# Nanobody mutations against a bacterial response regulatory domain

The target was a bacterial response regulatory domain-containing protein. Its site was a mostly helical surface with flanking loops, and the binder was a 119-residue nanobody.

Target sequence: MRRKKVLLVDDSHTVLMLHQMMMVERGYETLIARDGLEALARVEVEAPDLVVLDIHMPHLDGLQTCRALRERESTRHTPIILCSTRMEPASVQAGFDSGCTDYLTKPFAGSELAALLNRYLGSERGTRGD

Starting nanobody: EVQLVESGGGLVKPGGSLRLSCAASGFTFSSNIFFWFRQAPGKEREFVSAIFASGSTFYADSVKGRFTISRDNAKNSLYLQMNSLRAEDTAVYYCVTYVFSGSDSDLYWGQGTLVTVSS

A model of the two together, with the target as the first chain:
């Protein structure tokens, strides 16, 4: 059985390491990117089952990164969870307008992230023909 | 070694067109995503366009409909066709990619080519 892969995208090394540890403890394989450009490059090499994507990053922000992933056929339907400190309705709407699957406000507990991962991966976990 | 060499910049009047090229070497071109960025005087580097290995494209809103990114894998070359140029398109344009070595990745930028849009 192949472990589900989660791409973690954040410009903070500390945040990436924390999220990686949370996800590995729960049986996920993780991929890391430190900005939106690296995220787009990473999906060309390894296909993630879900992307956790911070909005505020250098070079290419999370909204632009999400839009770019939706333009790519192989990631058009991949679950994308956007993460932000902003909770205003307009900010949340901009996230969904970019094509994200869900929006998670920072700070959040590891259990909150795990619940979203289970929601979007757990009910469809199992064979995909691999 | 990884090299990205841009060319095709120059002086052009508003409404005109230019075609930029980027010759790439030192890595497997056909499997890589490529980007165009630009930097106007006194401003930060700004995303312009991306092209995936599959050929799918993505554009900044400011250039969508006017610029077209393309690639020729046989020639290891990336292109940017710029039409309906405006003064605000004046910038140094950079060819950009990530190259992976195992689990590590490095961001590479070309030296840039200057585009000046002026009357």
């Amino acid at each position: 059985m192949r472990r589900k892969k989660v791409l973690l995208v954040d410009d903070s090394h500390t945040v990436l390491m924390l999220h990686q540890m949370m996800m590995v403890e729960r049986g996920y394989e993780t991929l890391i990117a430190r900005d939106g450009l690296e995220a787009l490059a990473r999906v060309e090499v390894e296909a993630p089952d879900l992307v956790v994507l911070d909005i505020h990053m250098p070079h290419l922000d999370g909204l632009q990164t999400c839009r770019a992933l939706r333009e790519r056929e192989s990631t058009r339907h991949t679950p994308i969870i956007l993460c932000s400190t902003r909770m205003e309705p307009a900010s949340v709407q901009a996230g969904f307008d970019s094509g994200c699957t869900d929006y998670l406000t920072k700070p959040f507990a590891g259990s909150e992230l795990a619940a979203l991962l289970n929601r979007y991966l757990g009910s469809e976990r199992g064979t995909r023909g691999d | 070694e990884v090299q990205l060499v841009e060319s095709g910049g120059g002086l052009v009047k508003p409404g005109g067109s230019l075609r930029l090229s980027c010759a790439a070497s030192g890595f497997t071109f056909s499997s890589n995503i490529f980007f165009w960025f630009r930097q106007a005087p006194g401003k930060e580097r700004e995303f312009v366009s991306a092209i995936f290995a599959s050929g799918s494209t993505f554009y900044a809103d400011s250039v969508k409909g006017r610029f077209t990114i393309s690639r020729d894998n046989a020639k290891n070359s990336l292109y940017l066709q710029m039409n309906s140029l405006r003064a605000e398109d004046t910038a140094v344009y950079y060819c950009v990619t990530y190259v992976f070595s195992g689990s590590d990745s490095d961001l590479y930028w070309g030296q840039g080519t200057l585009v000046t849009v002026s009357s």

The site included target residues L37 to V45 and Q64 to E71, with H59, L60 and R72 in neighbouring loops. Numbering ran sequentially along each chain and followed no antibody scheme. All structures and binding changes were computed, not measured. Each candidate was built on the best design so far, called the parent sequence, and compared with it.

## CDR1 and CDR2 around target L40 and E44

The first candidate was S31R/I33L. Binder S31 had grazed target E44, while I33 had rested on target L40 and A41. Against the parent sequence, its predicted binding was judged worse. L33 kept both contacts and also reached E44, but R31 found no lasting partner. Leucine may have fitted less well than β-branched isoleucine, although either mutation could have been responsible.

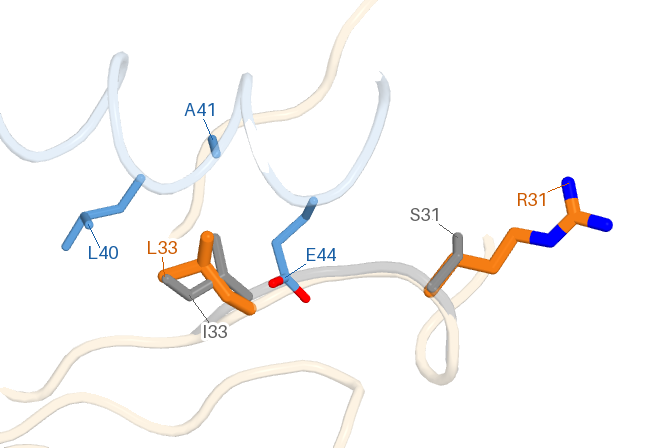
Binder I33L and S31R, with old side chains in gray, new ones in orange, and target L40, A41 and E44 in blue. The close-ups each come from a single predicted structure, whose polar contacts are dashed; the text goes by what most predictions agree on, which may be fewer bonds.

I33K/S56K replaced the same isoleucine along with binder S56, which had brushed target E71, R72 and E73. According to the prediction, this variant bound far worse than the parent sequence. It could not be placed reliably on the target. A plausible cause was the cost of burying a lysine charge against nonpolar L40 and A41, though K56 may have contributed.

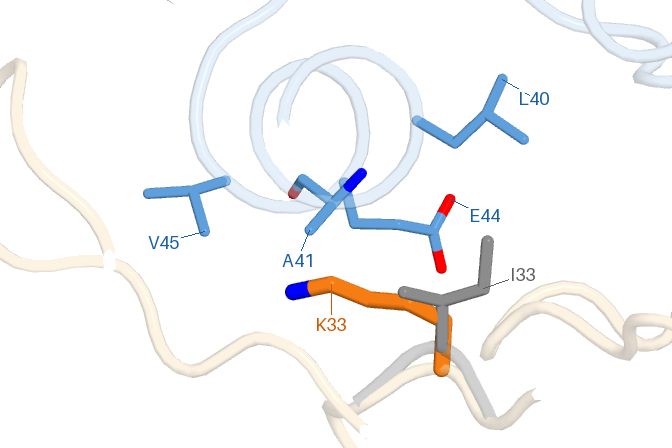
Binder I33K, overlaid on the parent's pose, with target L40, A41, E44 and V45.

A53V enlarged a CDR2 residue whose backbone had hydrogen-bonded to target E44. The mutation left modelled binding about as it was and was not retained. Valine preserved the bond and added some packing against E44. A bond made by the main chain could presumably tolerate this modest change of side chain.

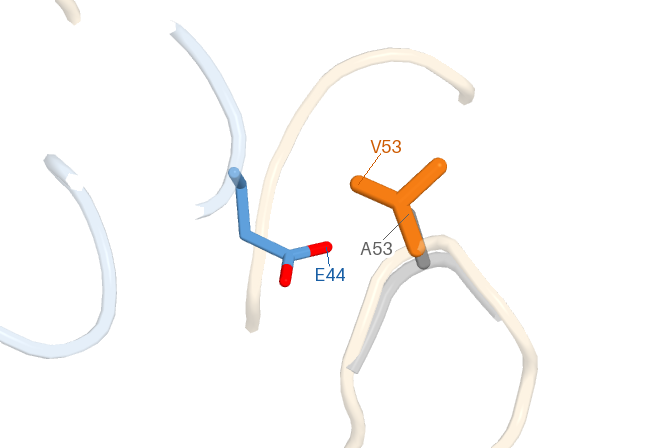
Binder A53V beside target E44.

S31A/S54G trimmed two binder serines, in CDR1 and CDR2, that had only skimmed target E44. Carrying both mutations, the nanobody was predicted to bind more strongly, and it became the parent sequence. A31 and G54 remained just as marginal to the interface, so the contacts did not explain the gain.

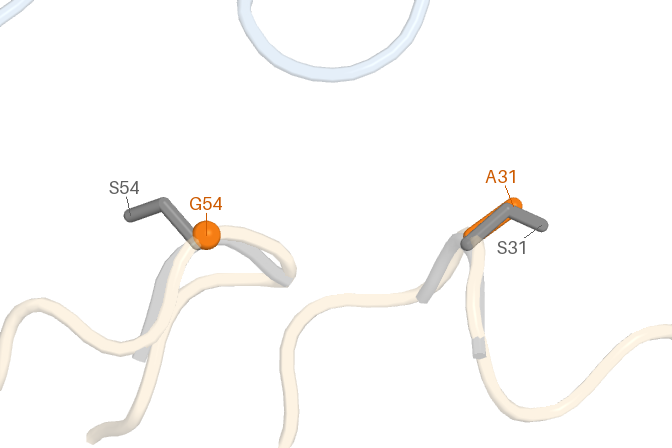
Binder S54G and S31A, with no target residue near enough to be drawn.

## CDR2 and CDR3 across the two helices

In F58N/S105D, binder F58 had lain across target Q64, R67 and A68, and binder S105 had hydrogen-bonded to target R34 and E38. The candidate's computed binding was judged worse than that of the parent sequence. N58 touched A68 and hydrogen-bonded to target E71, while D105 made no stable contact. Binder Y98 also lost its hold on target D35 and L37, and binder L107 met L37. A polar group over A68 and a carboxylate near E38 were both plausible costs.

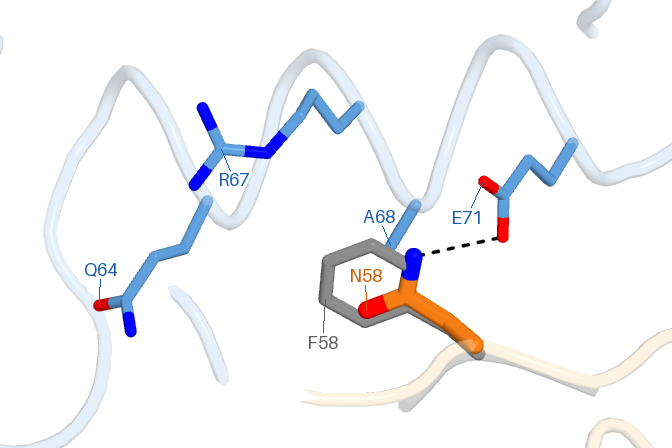
Binder F58N with target Q64, R67, A68 and E71.

F52Y/Y98I changed two binder aromatics. F52 had sat against target L40, E44, A68 and R72, while Y98 had covered target L37, E38 and A41 and hydrogen-bonded to D35. The prediction had this variant binding far worse than the parent sequence. Y52 traded packing on A68 for a hydrogen bond to its backbone, and I98 kept its neighbours except D35. Contacts gained by binder F58, S103 and L107 did not compensate. The added hydroxyl may have been awkward to accommodate between the helices, but neither mutation was tested alone.

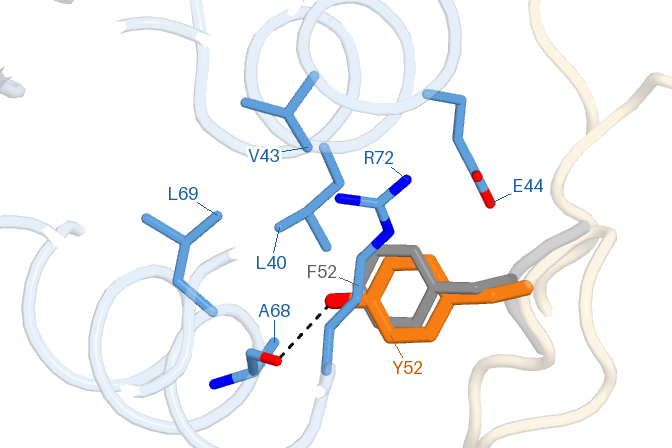
Binder F52Y among target L40, V43, E44, A68, L69 and R72.

A53S/L107F altered binder A53, with its backbone bond to target E44, and binder L107, which had leaned on target H59. Together the mutations weakened predicted binding. S53 added a second bond to E44, which binder I33 now touched too, and F107 lay against target L37 and E38. Binder Y98 lost contact with target D35 and L37, suggesting that the new ring competed with it for space.

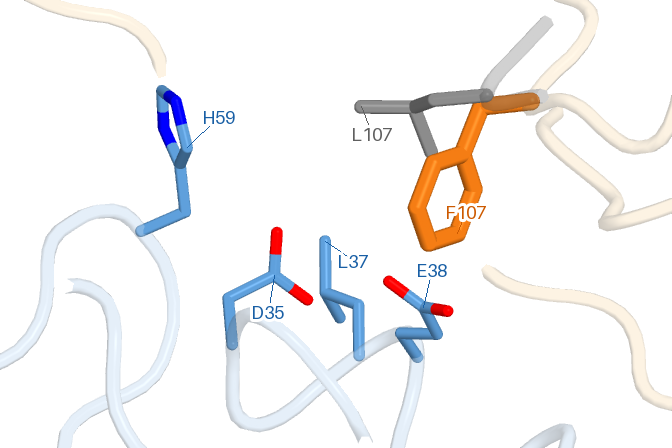
Binder L107F with target D35, L37, E38 and H59.

T57S/F58N changed adjacent CDR2 residues. T57 had been at the fringe of target E71, and F58 had spanned target Q64, R67 and A68. With this pair, the nanobody was expected to be a weaker binder than the parent sequence. S57 stayed peripheral, and N58 contacted only A68 and E71. Both candidates containing N58 had now fared worse, hinting that a small polar amide suited this surface poorly.

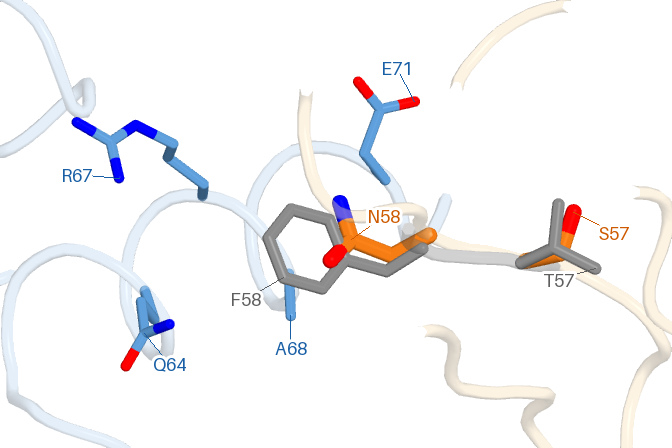
Binder F58N and T57S with target Q64, R67, A68 and E71.

## CDR3 at target A41, R42 and V45

In F100Y/D104T, binder F100 had pressed against target A41, R42 and V45, whereas D104 had lacked a consistent partner. Set against the parent sequence, the candidate's modelled binding came out worse. Y100 hydrogen-bonded to the backbone of R42 but lost V45, and T104 remained unengaged. The polar bond may have been a poor exchange for nonpolar contact with valine.

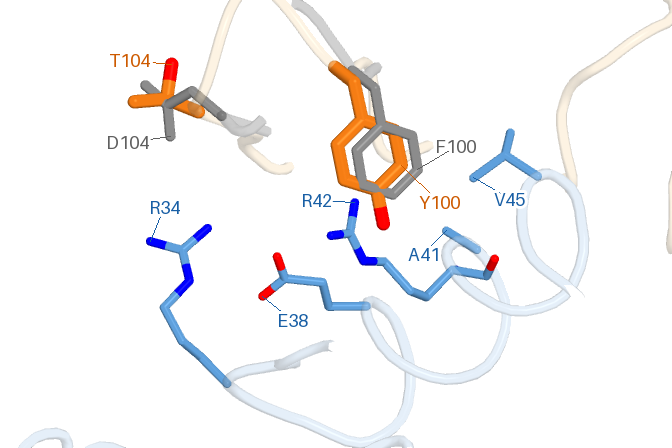
Binder F100Y and D104T with target R34, E38, A41, R42 and V45.

A53H/F100E put histidine at the binder position bonded to target E44, and glutamate in place of the ring on target A41, R42 and V45. According to the prediction, it bound far worse than the parent sequence. No dependable binding arrangement emerged. A carboxylate was probably ill suited to this largely nonpolar patch despite the nearby arginine, though the bulk of H53 could also have mattered.

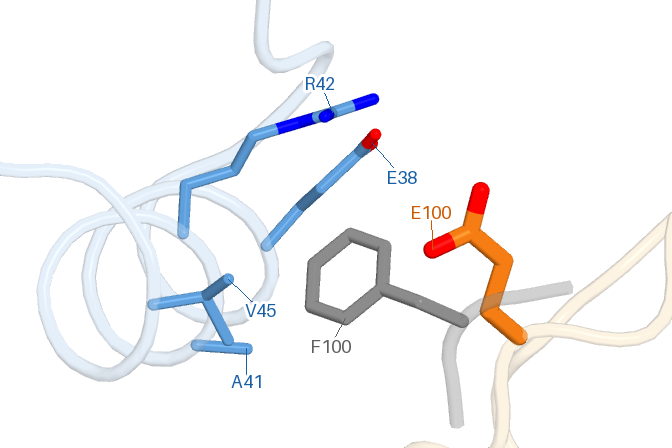
Binder F100E with target E38, A41, R42 and V45.

F100I exchanged only that ring on target A41, R42 and V45 for a branched aliphatic side chain. The mutation greatly strengthened predicted binding and entered the parent sequence. I100 kept the same partners, while the backbones of binder G102 and S103 gained hydrogen bonds to R42, and binder S105 settled against target E38. The smaller hydrophobe apparently let the rest of CDR3 approach the helix.

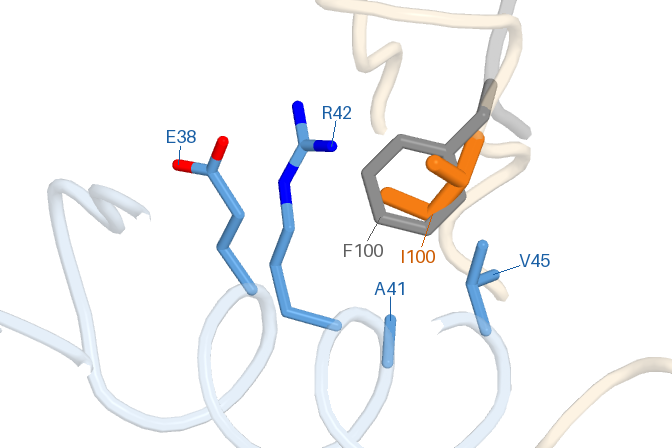
Binder F100I with target E38, A41, R42 and V45.

## The centre and rim of the interface

F58Y/Y98V changed the binder ring lying on target Q64, R67 and A68, and the tyrosine contacting target D35, L37, E38 and A41. Carrying these mutations, the nanobody was predicted to be a stronger binder, and it became the parent sequence. Y58 extended its packing to target E71. V98 retained L37, E38 and A41 without the hydrogen bond to D35, so that bond appeared dispensable here. The gain could have come from either mutation, but the similar contacts of V98 and I98 cast more suspicion on F52Y in the earlier pair.

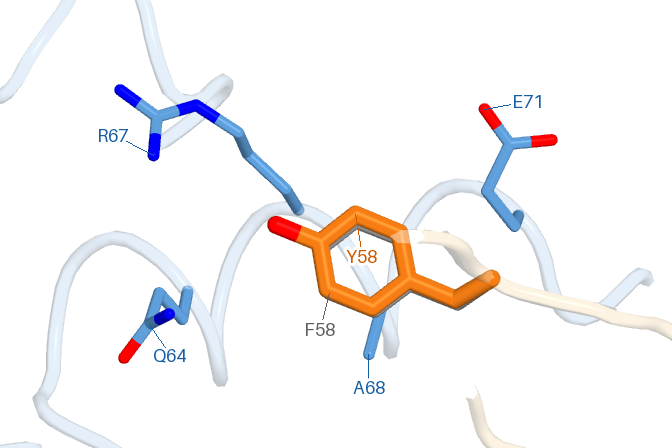
Binder F58Y with target Q64, R67, A68 and E71.

I33H/S105H replaced binder I33, seated on target L40 and A41, and binder S105, which had packed against and hydrogen-bonded to target E38. Its computed binding was judged far worse than that of the parent sequence. The complex could not be modelled with confidence. As with lysine, a polar residue at binder position 33 may have spoiled a hydrophobic contact, and H105 may have been too large for serine's place.

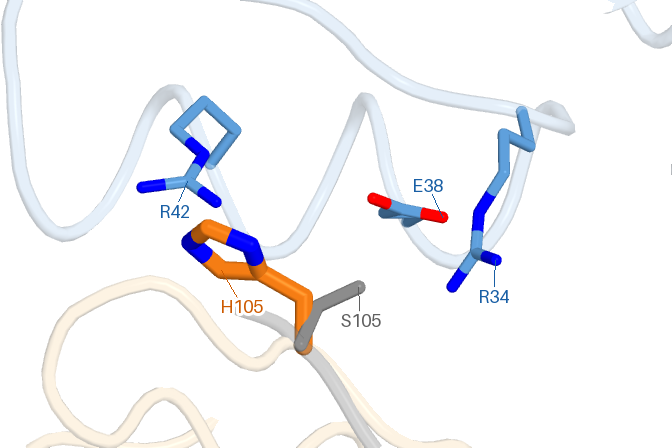
Binder S105H, overlaid on the parent's pose, with target R34, E38 and R42.

I100F restored phenylalanine where the binder's isoleucine had contacted target A41, R42 and V45. In the prediction, the reversion bound far worse than the parent sequence. F100 reached the same residues, but binder G102 lost its backbone bond to R42, and binder V98 lost target E38. This supported the inference that shape at position 100 governed how the surrounding loop sat.

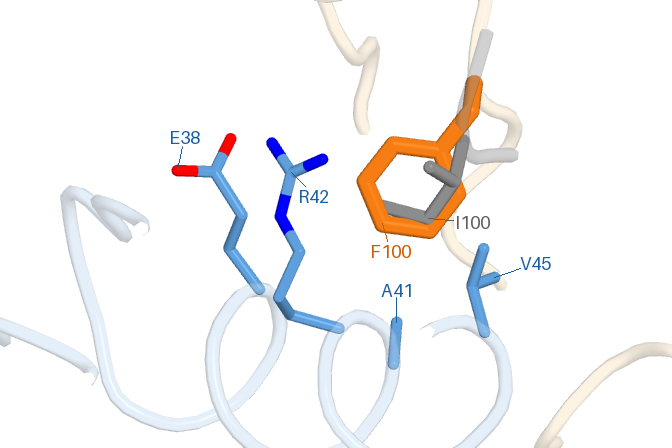
Binder I100F with target E38, A41, R42 and V45.

Y58V/L107S shortened binder Y58, spread over target Q64, R67, A68 and E71, and binder L107, by then in only glancing contact with target L37 and H59. The pair left predicted binding essentially unchanged, and the parent sequence was kept. V58 touched just A68 and E71, S107 had no persistent contact, and binder W109 picked up H59. Valine reached the same residues as asparagine had, suggesting that nonpolar character at position 58 mattered more than reach, although the accompanying mutations differed.

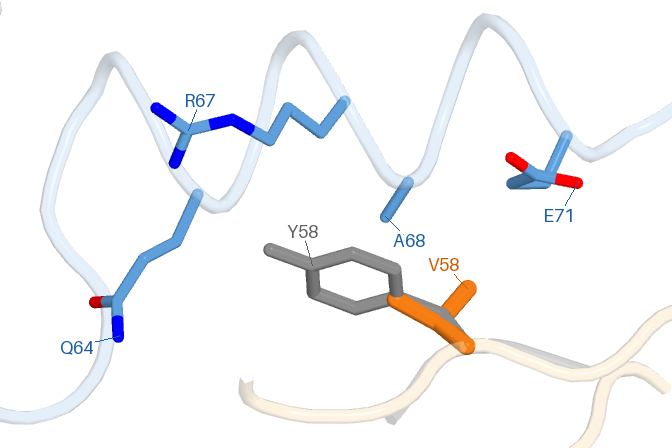
Binder Y58V with target Q64, R67, A68 and E71.

## The interface as a whole

The best design carried S31A/S54G/F58Y/Y98V/F100I and was predicted to bind far better than the starting nanobody, with a confidently modelled interface.

Final sequence: EVQLVESGGGLVKPGGSLRLSCAASGFTFSANIFFWFRQAPGKEREFVSAIFAGGSTYYADSVKGRFTISRDNAKNSLYLQMNSLRAEDTAVYYCVTVVISGSDSDLYWGQGTLVTVSS

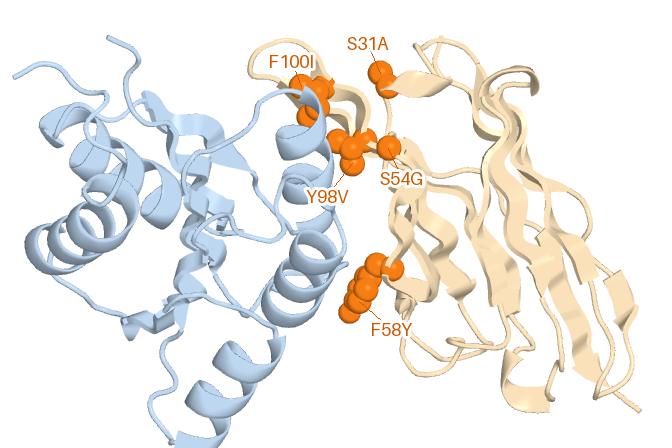
The final complex, with the target in pale blue, the binder in pale orange, and side chains that differ from the start as orange spheres.

The predictions favored a hydrophobic centre, with binder I33, F35, F52 and V98 covering target L37, L40 and A41. Framework residues F37 and F47, which were never varied, extended it to target H59 and L60. The clearest preference, tested alone in both directions, was isoleucine over phenylalanine at binder position 100. It came with backbone bonds from binder G102 and S103 to target R42, and close contact between binder S105 and target E38. Position 58 accepted an aromatic ring or valine over target A68, and position 53 accepted alanine or valine while its backbone bonded to target E44.

The predictions disfavored candidates with charged or polar residues at binder positions 33 and 100, asparagine at 58, tyrosine at 52, aspartate or histidine at 105, or phenylalanine at 107. These all came from paired mutations, so each warning was tentative. Overall, the modelled target preferred well-fitted nonpolar side chains and a closely seated CDR3 backbone to additional side-chain hydrogen bonds.